The surface this binder covered was mostly helical and oily. One stretch of the target offered leucines, a threonine and proline, another offered tryptophan, valine and methionine, and a few positively charged side chains lay among them. The target was a bacterial SRPBCC family protein, and the binder was a 70-residue minibinder.

Target sequence: MKDLNIHEREFEADYEQVAKLIDSLSSEHDLLWPSQCWPRMKFDRQLGVGAKGGHGPIGYFVESYKPGQSIRFCFTSPKGFNGFHKFDVVNSTHHSVLLRHTIEIKLKGSALLTWPLVIRPLHDALIEDALSTAQASLGIAPQMRSWSPWVKVIRWMMSGGKAQIQIVTNNANAADAKKRAAD

Starting binder: EKFDEKFFKDFADFGPEFLKFLMKLFEEDDDDGDYEEYLEKFKDFTEKYKKRTGNPDADIFFEYFYNLLR

Structure prediction before any mutation:
């Protein structure tokens, strides 16, 4: 089974502002990855080609990296995930810049079930939260995308029956938002 | 839909049980398995779980799962 998954967000911002989002990934001051509600993106070294890591149960390494323009991650886990995920910064107009996230994947084994049931729904929610987090990081009012009912249920099950609150803020407000979610 | 406080209490152990199902699936995983075989295993899990809970809303809950697979 093959799947192609694309999420995009247009930013009313300068190219350089959006370009910095990609370069901030996995750093202490990550402007893009939605760490308030989702497992952090982490690597075994500074962001660069050959860095190995991932987020939660999803593992990958940096296959290619053009600072400020694109970064491509090749999946290493779980078993049956053969493909990549990628961020691209694309100039749309003089006044807006497009940030695109792409997954292109071939699924084998148990991934044929776990991808459509669990991983893809969670990924869709995570990436939309990332795009909203990026907006907040740049001082732009975030365009919120509510979690689907299924995502809410999956997250509820994985938390041991605790209701989960969707939080998307800039990095300056991350600590306060995390406190309120923990209550 | 109607997933109230009683529903969540009745389904409190679904997360752990679903994780057990997934772990068994990974242990028996073979790269040559086909989709229908995995789908049958999932349906068997959901039927056993429904029978165990006794909650009439179980069918509605699992219909979300089935719709993701269509």

All structures and effects described here were computed rather than measured, with each outcome resting on how a predictive model rated the interface.

## Variant 1: F11R and F61I

Two binder phenylalanines were replaced, F11 in helix 1 by arginine and F61 in helix 3 by isoleucine. Neither had assignable contacts, because the starting design could not be placed reliably on the target. The pair was predicted to be neutral. The placement remained uncertain, and the starting design stayed on as the incumbent, the best design so far.

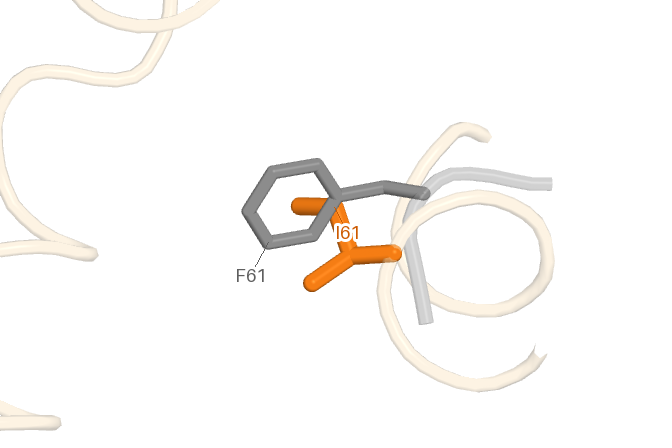
F61I with the old binder laid onto the new pose, the old side chain in gray and the new in orange; target residues, otherwise blue, are too distant to appear. The close-ups each come from a single predicted structure, whose polar contacts are dashed; the description keeps to bonds found in a majority of the models.

## Variant 2: F26M and Y38F

Still without known contacts, F26 in helix 1 became methionine and Y38 in helix 2 became phenylalanine. Predicted affinity rose sharply, and this variant became the incumbent.

The binder now had a well-defined position, with M26 against target T114 and F38 against target G109, S110, L112 and L113. Removing the tyrosine hydroxyl may have avoided burying a polar group, and flexible methionine may have fitted beside the threonine better than a rigid ring. The swaps arrived together, so neither could be credited alone.

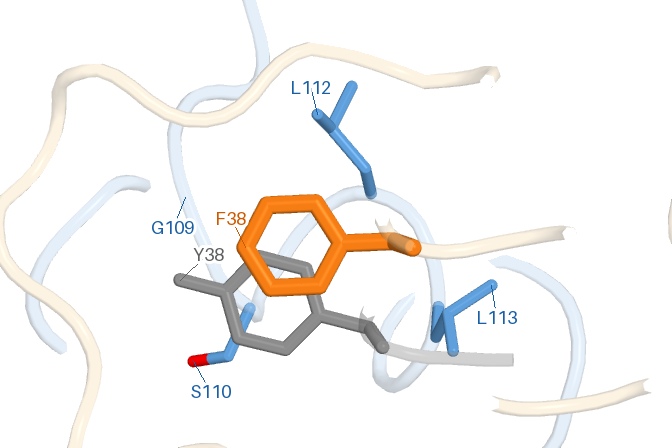
Y38F beside target G109, S110, L112 and L113.

## Variant 3: A12Y and F65Q

A12 in helix 1, which lay against target W156, became tyrosine. F65 in helix 3, which touched target L117 and W150, became glutamine. The variant underperformed in silico and was dropped.

Y12 only grazed W156, and Q65 kept W150 but lost L117. The binder also shifted: its F14 gained target W150 and V153 as its F11 lost them, its F18 reached target V118, and its F7 left target P149. Either added bulk at 12 or a polar amide at 65 could have been responsible.

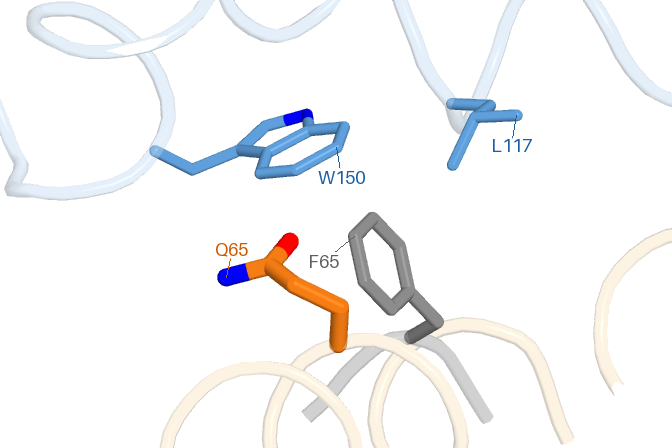
F65Q with target L117 and W150.

## Variant 4: D34P and L68I

Proline replaced D34, a loop residue that brushed target L112. Isoleucine replaced L68 in helix 3, which rested on target L117 and made a backbone hydrogen bond to target R120. The swaps were predicted to destabilize the complex severely, and the incumbent stood. The binder no longer had a dependable placement, which could have reflected a stiffened loop, a reshaped side chain at 68, or both.

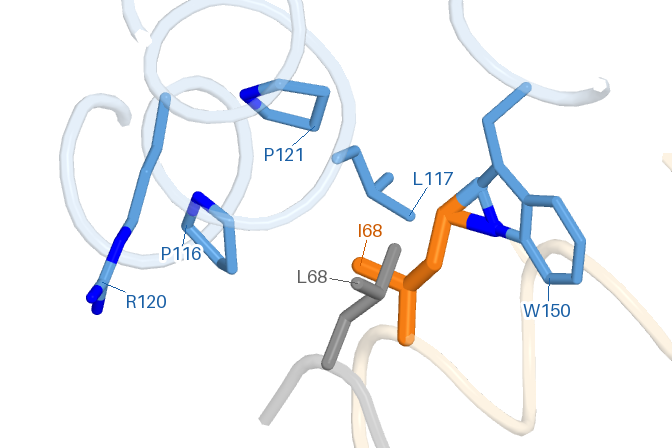
L68I among target P116, L117, R120, P121 and W150.

## Variant 5: L68I

Here L68I was made alone, again altering the binder residue that met target L117 and R120. Predicted affinity fell steeply, and the swap was discarded.

No reliable pose emerged, so this swap sufficed for the damage without D34P. Isoleucine is as large and oily as leucine but branches closer to the backbone, suggesting that shape mattered here as well as hydrophobicity.

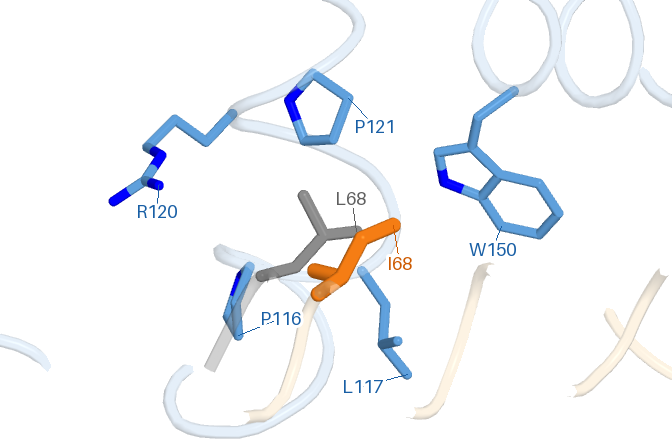
The single swap L68I near target L117, R120 and W150.

## Variant 6: M26I and L68M

M26, which touched target T114, became isoleucine, while L68, the partner of target L117 and R120, became methionine. The combination was predicted to be strongly deleterious and was not kept. The binding position was again unresolved. Unbranched methionine may have been another poor match for leucine's shape, though M26I could also have contributed.

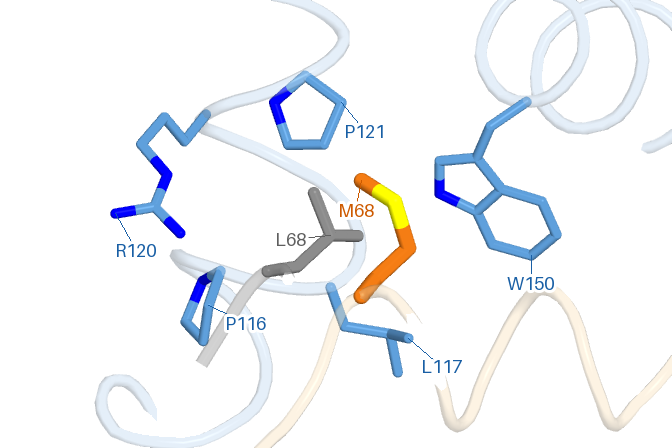
L68M with target P116, L117, R120, P121 and W150.

## Variant 7: A12S

This swap added a hydroxyl to binder A12, whose methyl group sat on target W156. It was predicted to destabilize the complex, so alanine stayed.

S12 made no consistent target contact. Binder F11 lost target W150 and V153, and binder L25 lost target S110, while binder F3 and F14 picked up target P149 and W150, respectively. Serine is more polar than alanine and less favorable in helices, and either property might have unsettled helix 1.

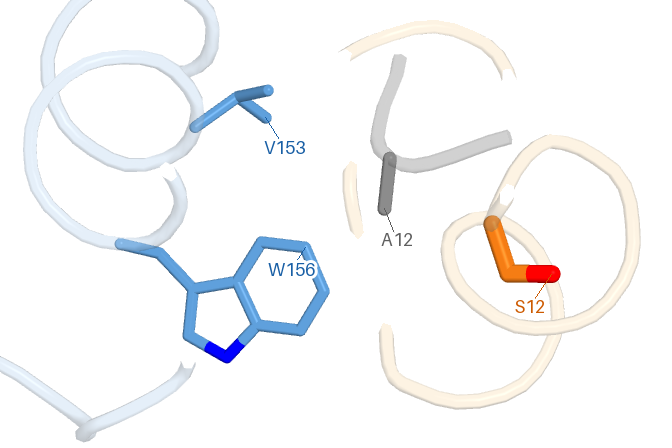
A12S near target V153 and W156.

## Variant 8: F18I

F18 in helix 1, whose ring lay against target L117 and W150, became isoleucine. The variant outperformed the incumbent by a wide margin in silico and took its place.

I18 retained only W150. Elsewhere, binder L22 gained target L113 and binder F7 lost target P149. The smaller side chain may have let the helix settle more comfortably, which would explain how giving up a contact could help.

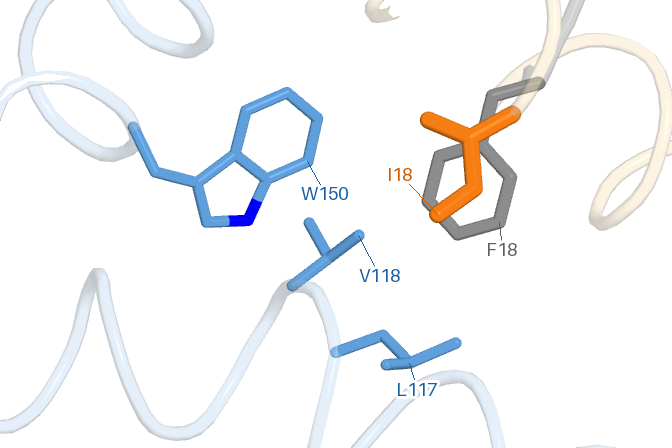
F18I beside target L117, V118 and W150.

## Variant 9: F42Y

F42 in helix 2, which pressed against target L117, gained a hydroxyl by becoming tyrosine. Predicted affinity fell sharply, and the incumbent was retained. The variant could not be positioned with any certainty. A buried hydroxyl is costly without a hydrogen-bond partner, and a leucine side chain offers none, which probably counted against tyrosine here.

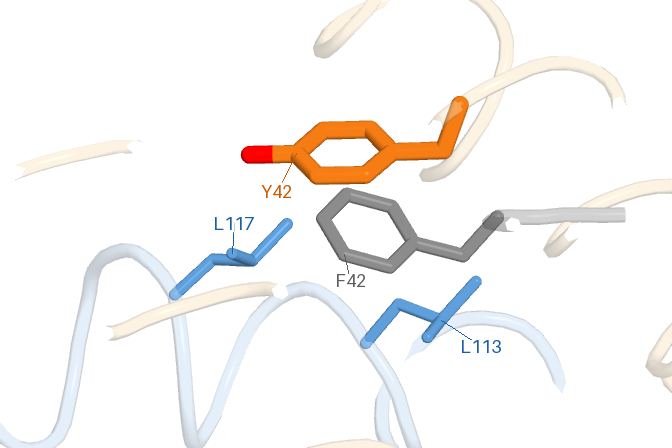
F42Y with target L113 and L117.

## Variant 10: L69G

Glycine replaced L69 in helix 3, removing a side chain that spanned target L113, P116 and L117. The swap was predicted to be highly deleterious and was set aside. No trustworthy pose remained. Glycine likely left a gap over this oily patch and may also have frayed the end of the helix.

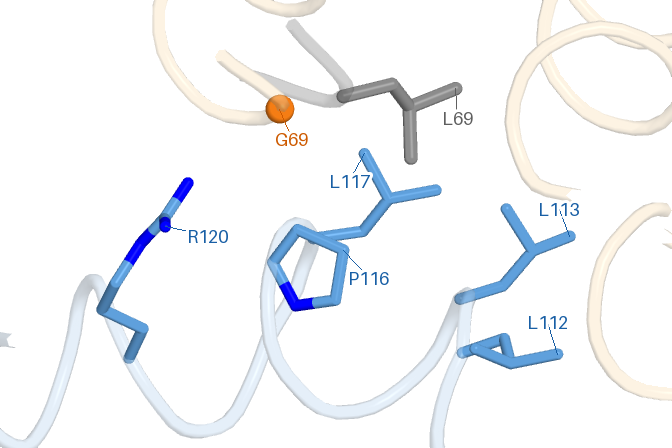
L69G facing target L112, L113, P116, L117 and R120.

## Variant 11: I18L

Binder I18, in contact with target W150, became its isomer leucine. The swap was predicted to stabilize the complex and was carried forward in the new incumbent.

L18 touched the same tryptophan, so the contacts did not explain the gain. Leucine's greater preference for helices, or a closer fit to the ring, might have accounted for it.

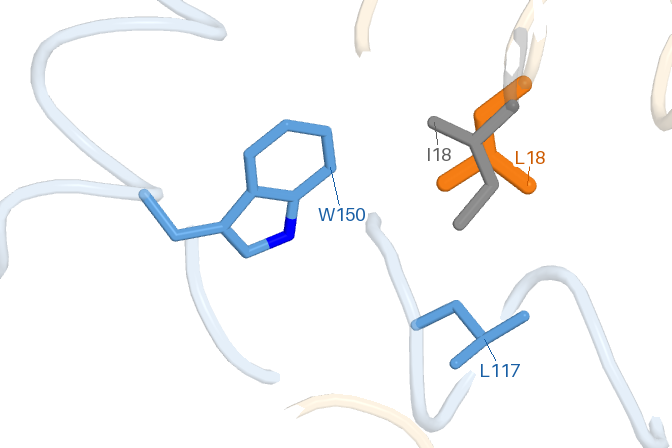
I18L next to target L117 and W150.

## Variant 12: P16A and L18R

In helix 1, alanine replaced P16, which met target M157, and arginine replaced L18, which met target W150. The variant underperformed badly in silico and was dropped. Its placement was uncertain. Putting a charge where nonpolar side chains had served was a plausible cause, but losing proline could also have changed the backbone's shape.

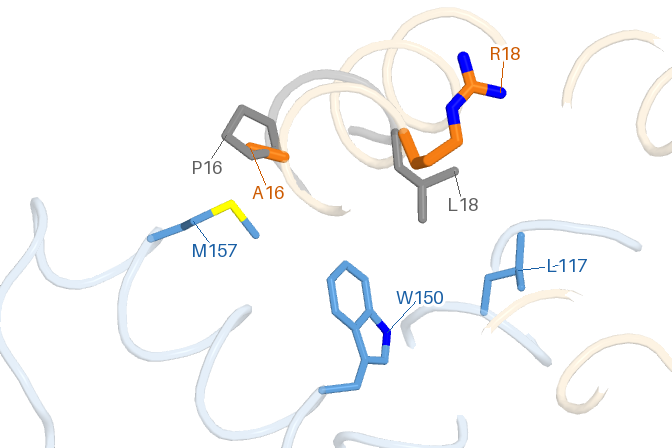
P16A and L18R with target L117, W150 and M157.

## Variant 13: Y35F

Y35 in helix 2 lay against target M1 and L112, and this swap removed its hydroxyl. The change was predicted to be neutral, so tyrosine stayed. F35 kept M1 but not L112, suggesting that neither the hydroxyl nor that leucine contact added much at this position.

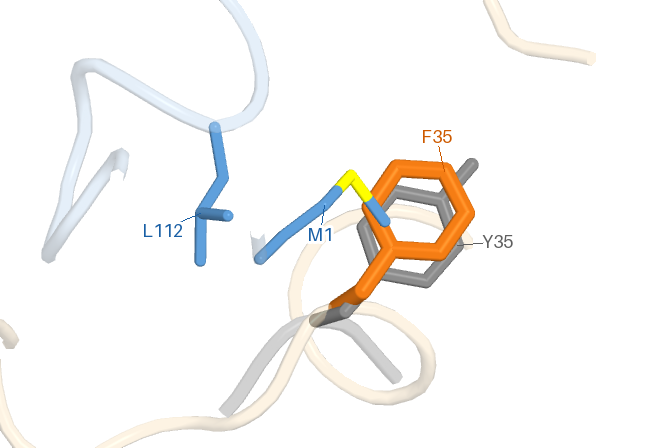
Y35F beside target M1 and L112.

## Variant 14: A12V and L68D

Binder A12, by now only skimming target V153, became valine. Binder L68, still on target L117 and hydrogen-bonded to R120, became aspartate. Together they were predicted to destabilize the complex greatly, and neither was kept.

V12 reached target W156, while D68 preserved the backbone hydrogen bond but lost L117. No salt bridge with R120 appeared. Given the other swaps at 68, losing leucine's fit was the likelier cause, although A12V was not tested alone.

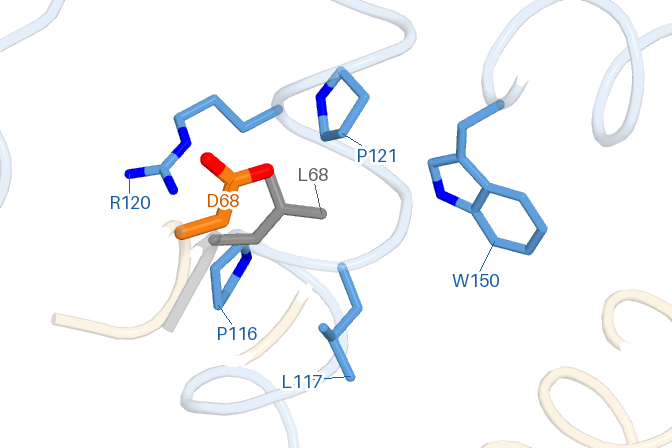
L68D among target P116, L117, R120, P121 and W150.

## Variant 15: E27A

E27 in helix 1, which had no lasting contact with the target, was trimmed to alanine. Predicted affinity was essentially unchanged, and the incumbent remained. A27 did not engage the target either, and binder L25 lost target L113 at no evident cost. The glutamate's charge seemed to matter little to the interface.

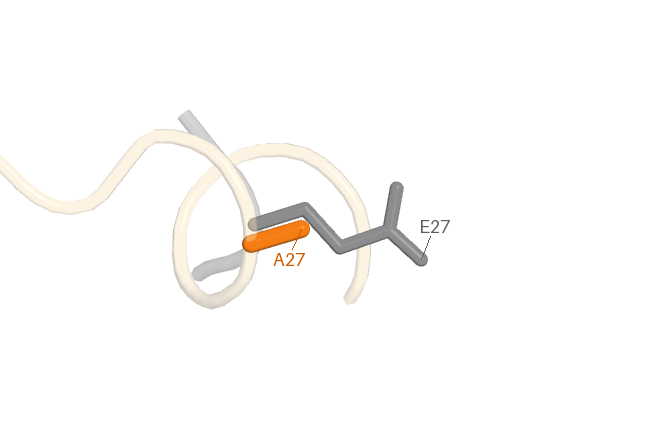
E27A, with no target residue near enough to draw.

## Variant 16: D29I and Y64W

Loop residue D29, in light contact with target K79, G109 and S110, became isoleucine. Y64 in helix 3, which leaned on target W150, became tryptophan. The pair was predicted to be severely deleterious and was discarded.

The binder had no convincing position on the target. The loop may have needed a polar residue, or the larger ring may have crowded W150, but the two effects could not be separated.

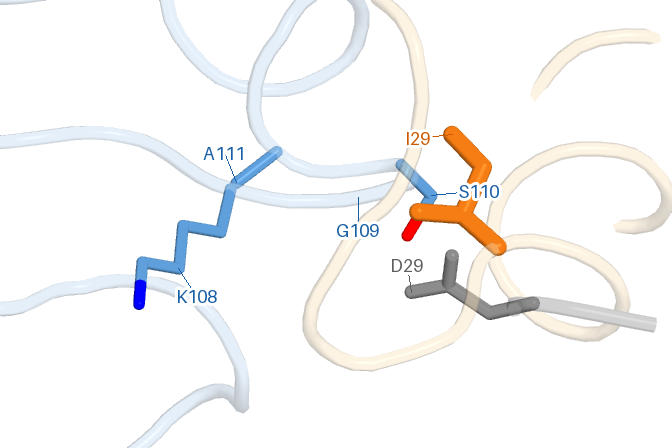
D29I near target K108, G109, S110 and A111, with the variant laid onto the earlier design's pose.

## Variant 17: F21L

F21 in helix 1, whose ring rested on target L113, became leucine. Predicted affinity fell a long way, and phenylalanine was retained. The pose became unreliable, perhaps because leucine could not fill the ring's space. Trading phenylalanine for leucine had helped at position 18, so the same chemistry gave opposite results about one helical turn apart.

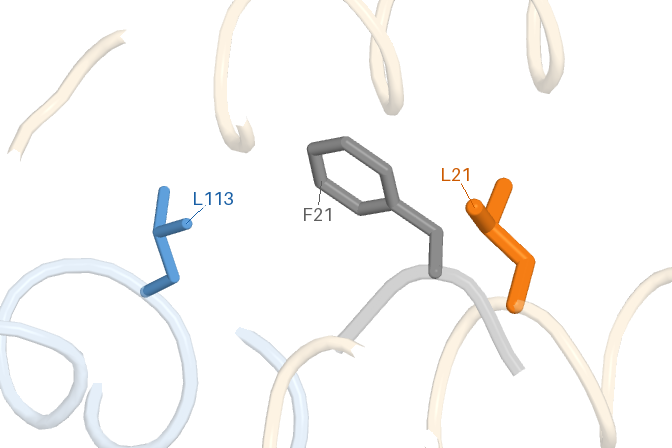
F21L against target L113.

## The resulting design

The best design was variant 11, which carried F18L, F26M and Y38F. It far outperformed the start in silico and had a confidently modelled interface.

Final binder: EKFDEKFFKDFADFGPELLKFLMKLMEEDDDDGDYEEFLEKFKDFTEKYKKRTGNPDADIFFEYFYNLLR

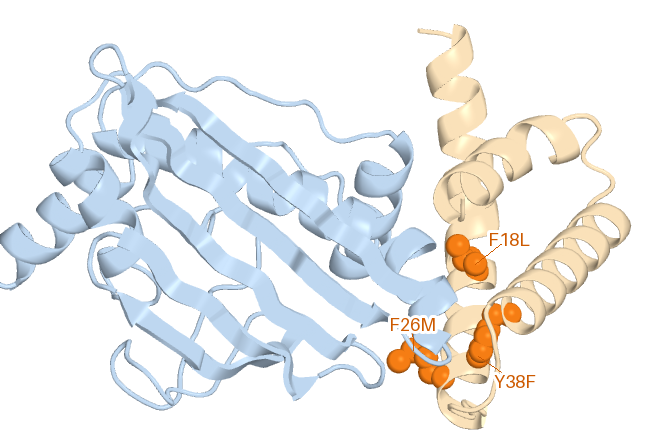
The whole final complex, with the target in pale blue, the binder in pale orange and the side chains that differ from the start as orange spheres.

## What the predictions favored

The predictions favored a closely fitted hydrophobic face over target L113 and L117. Single swaps supported phenylalanine at binder positions 21 and 42 and leucine at 68 and 69. Binder M26 and F38, supported only as a pair, covered target T114 and the area around G109 and L112.

Against target W150, binder position 18 did best with leucine, then isoleucine, then phenylalanine, and nearby position 12 preferred alanine to serine. Binder F11, Y64 and F65 also met W150, and binder D31 formed a salt bridge with target K79, though none of these was tested alone.

The changes to avoid were a hydroxyl at 12 or 42, leucine at 21, glycine at 69 and even the small step to isoleucine at 68. Charges at 18 or 68 also fared poorly, although only in paired swaps. In these models, the target wanted nonpolar side chains at the heart of the interface, each with a shape suited to its own spot.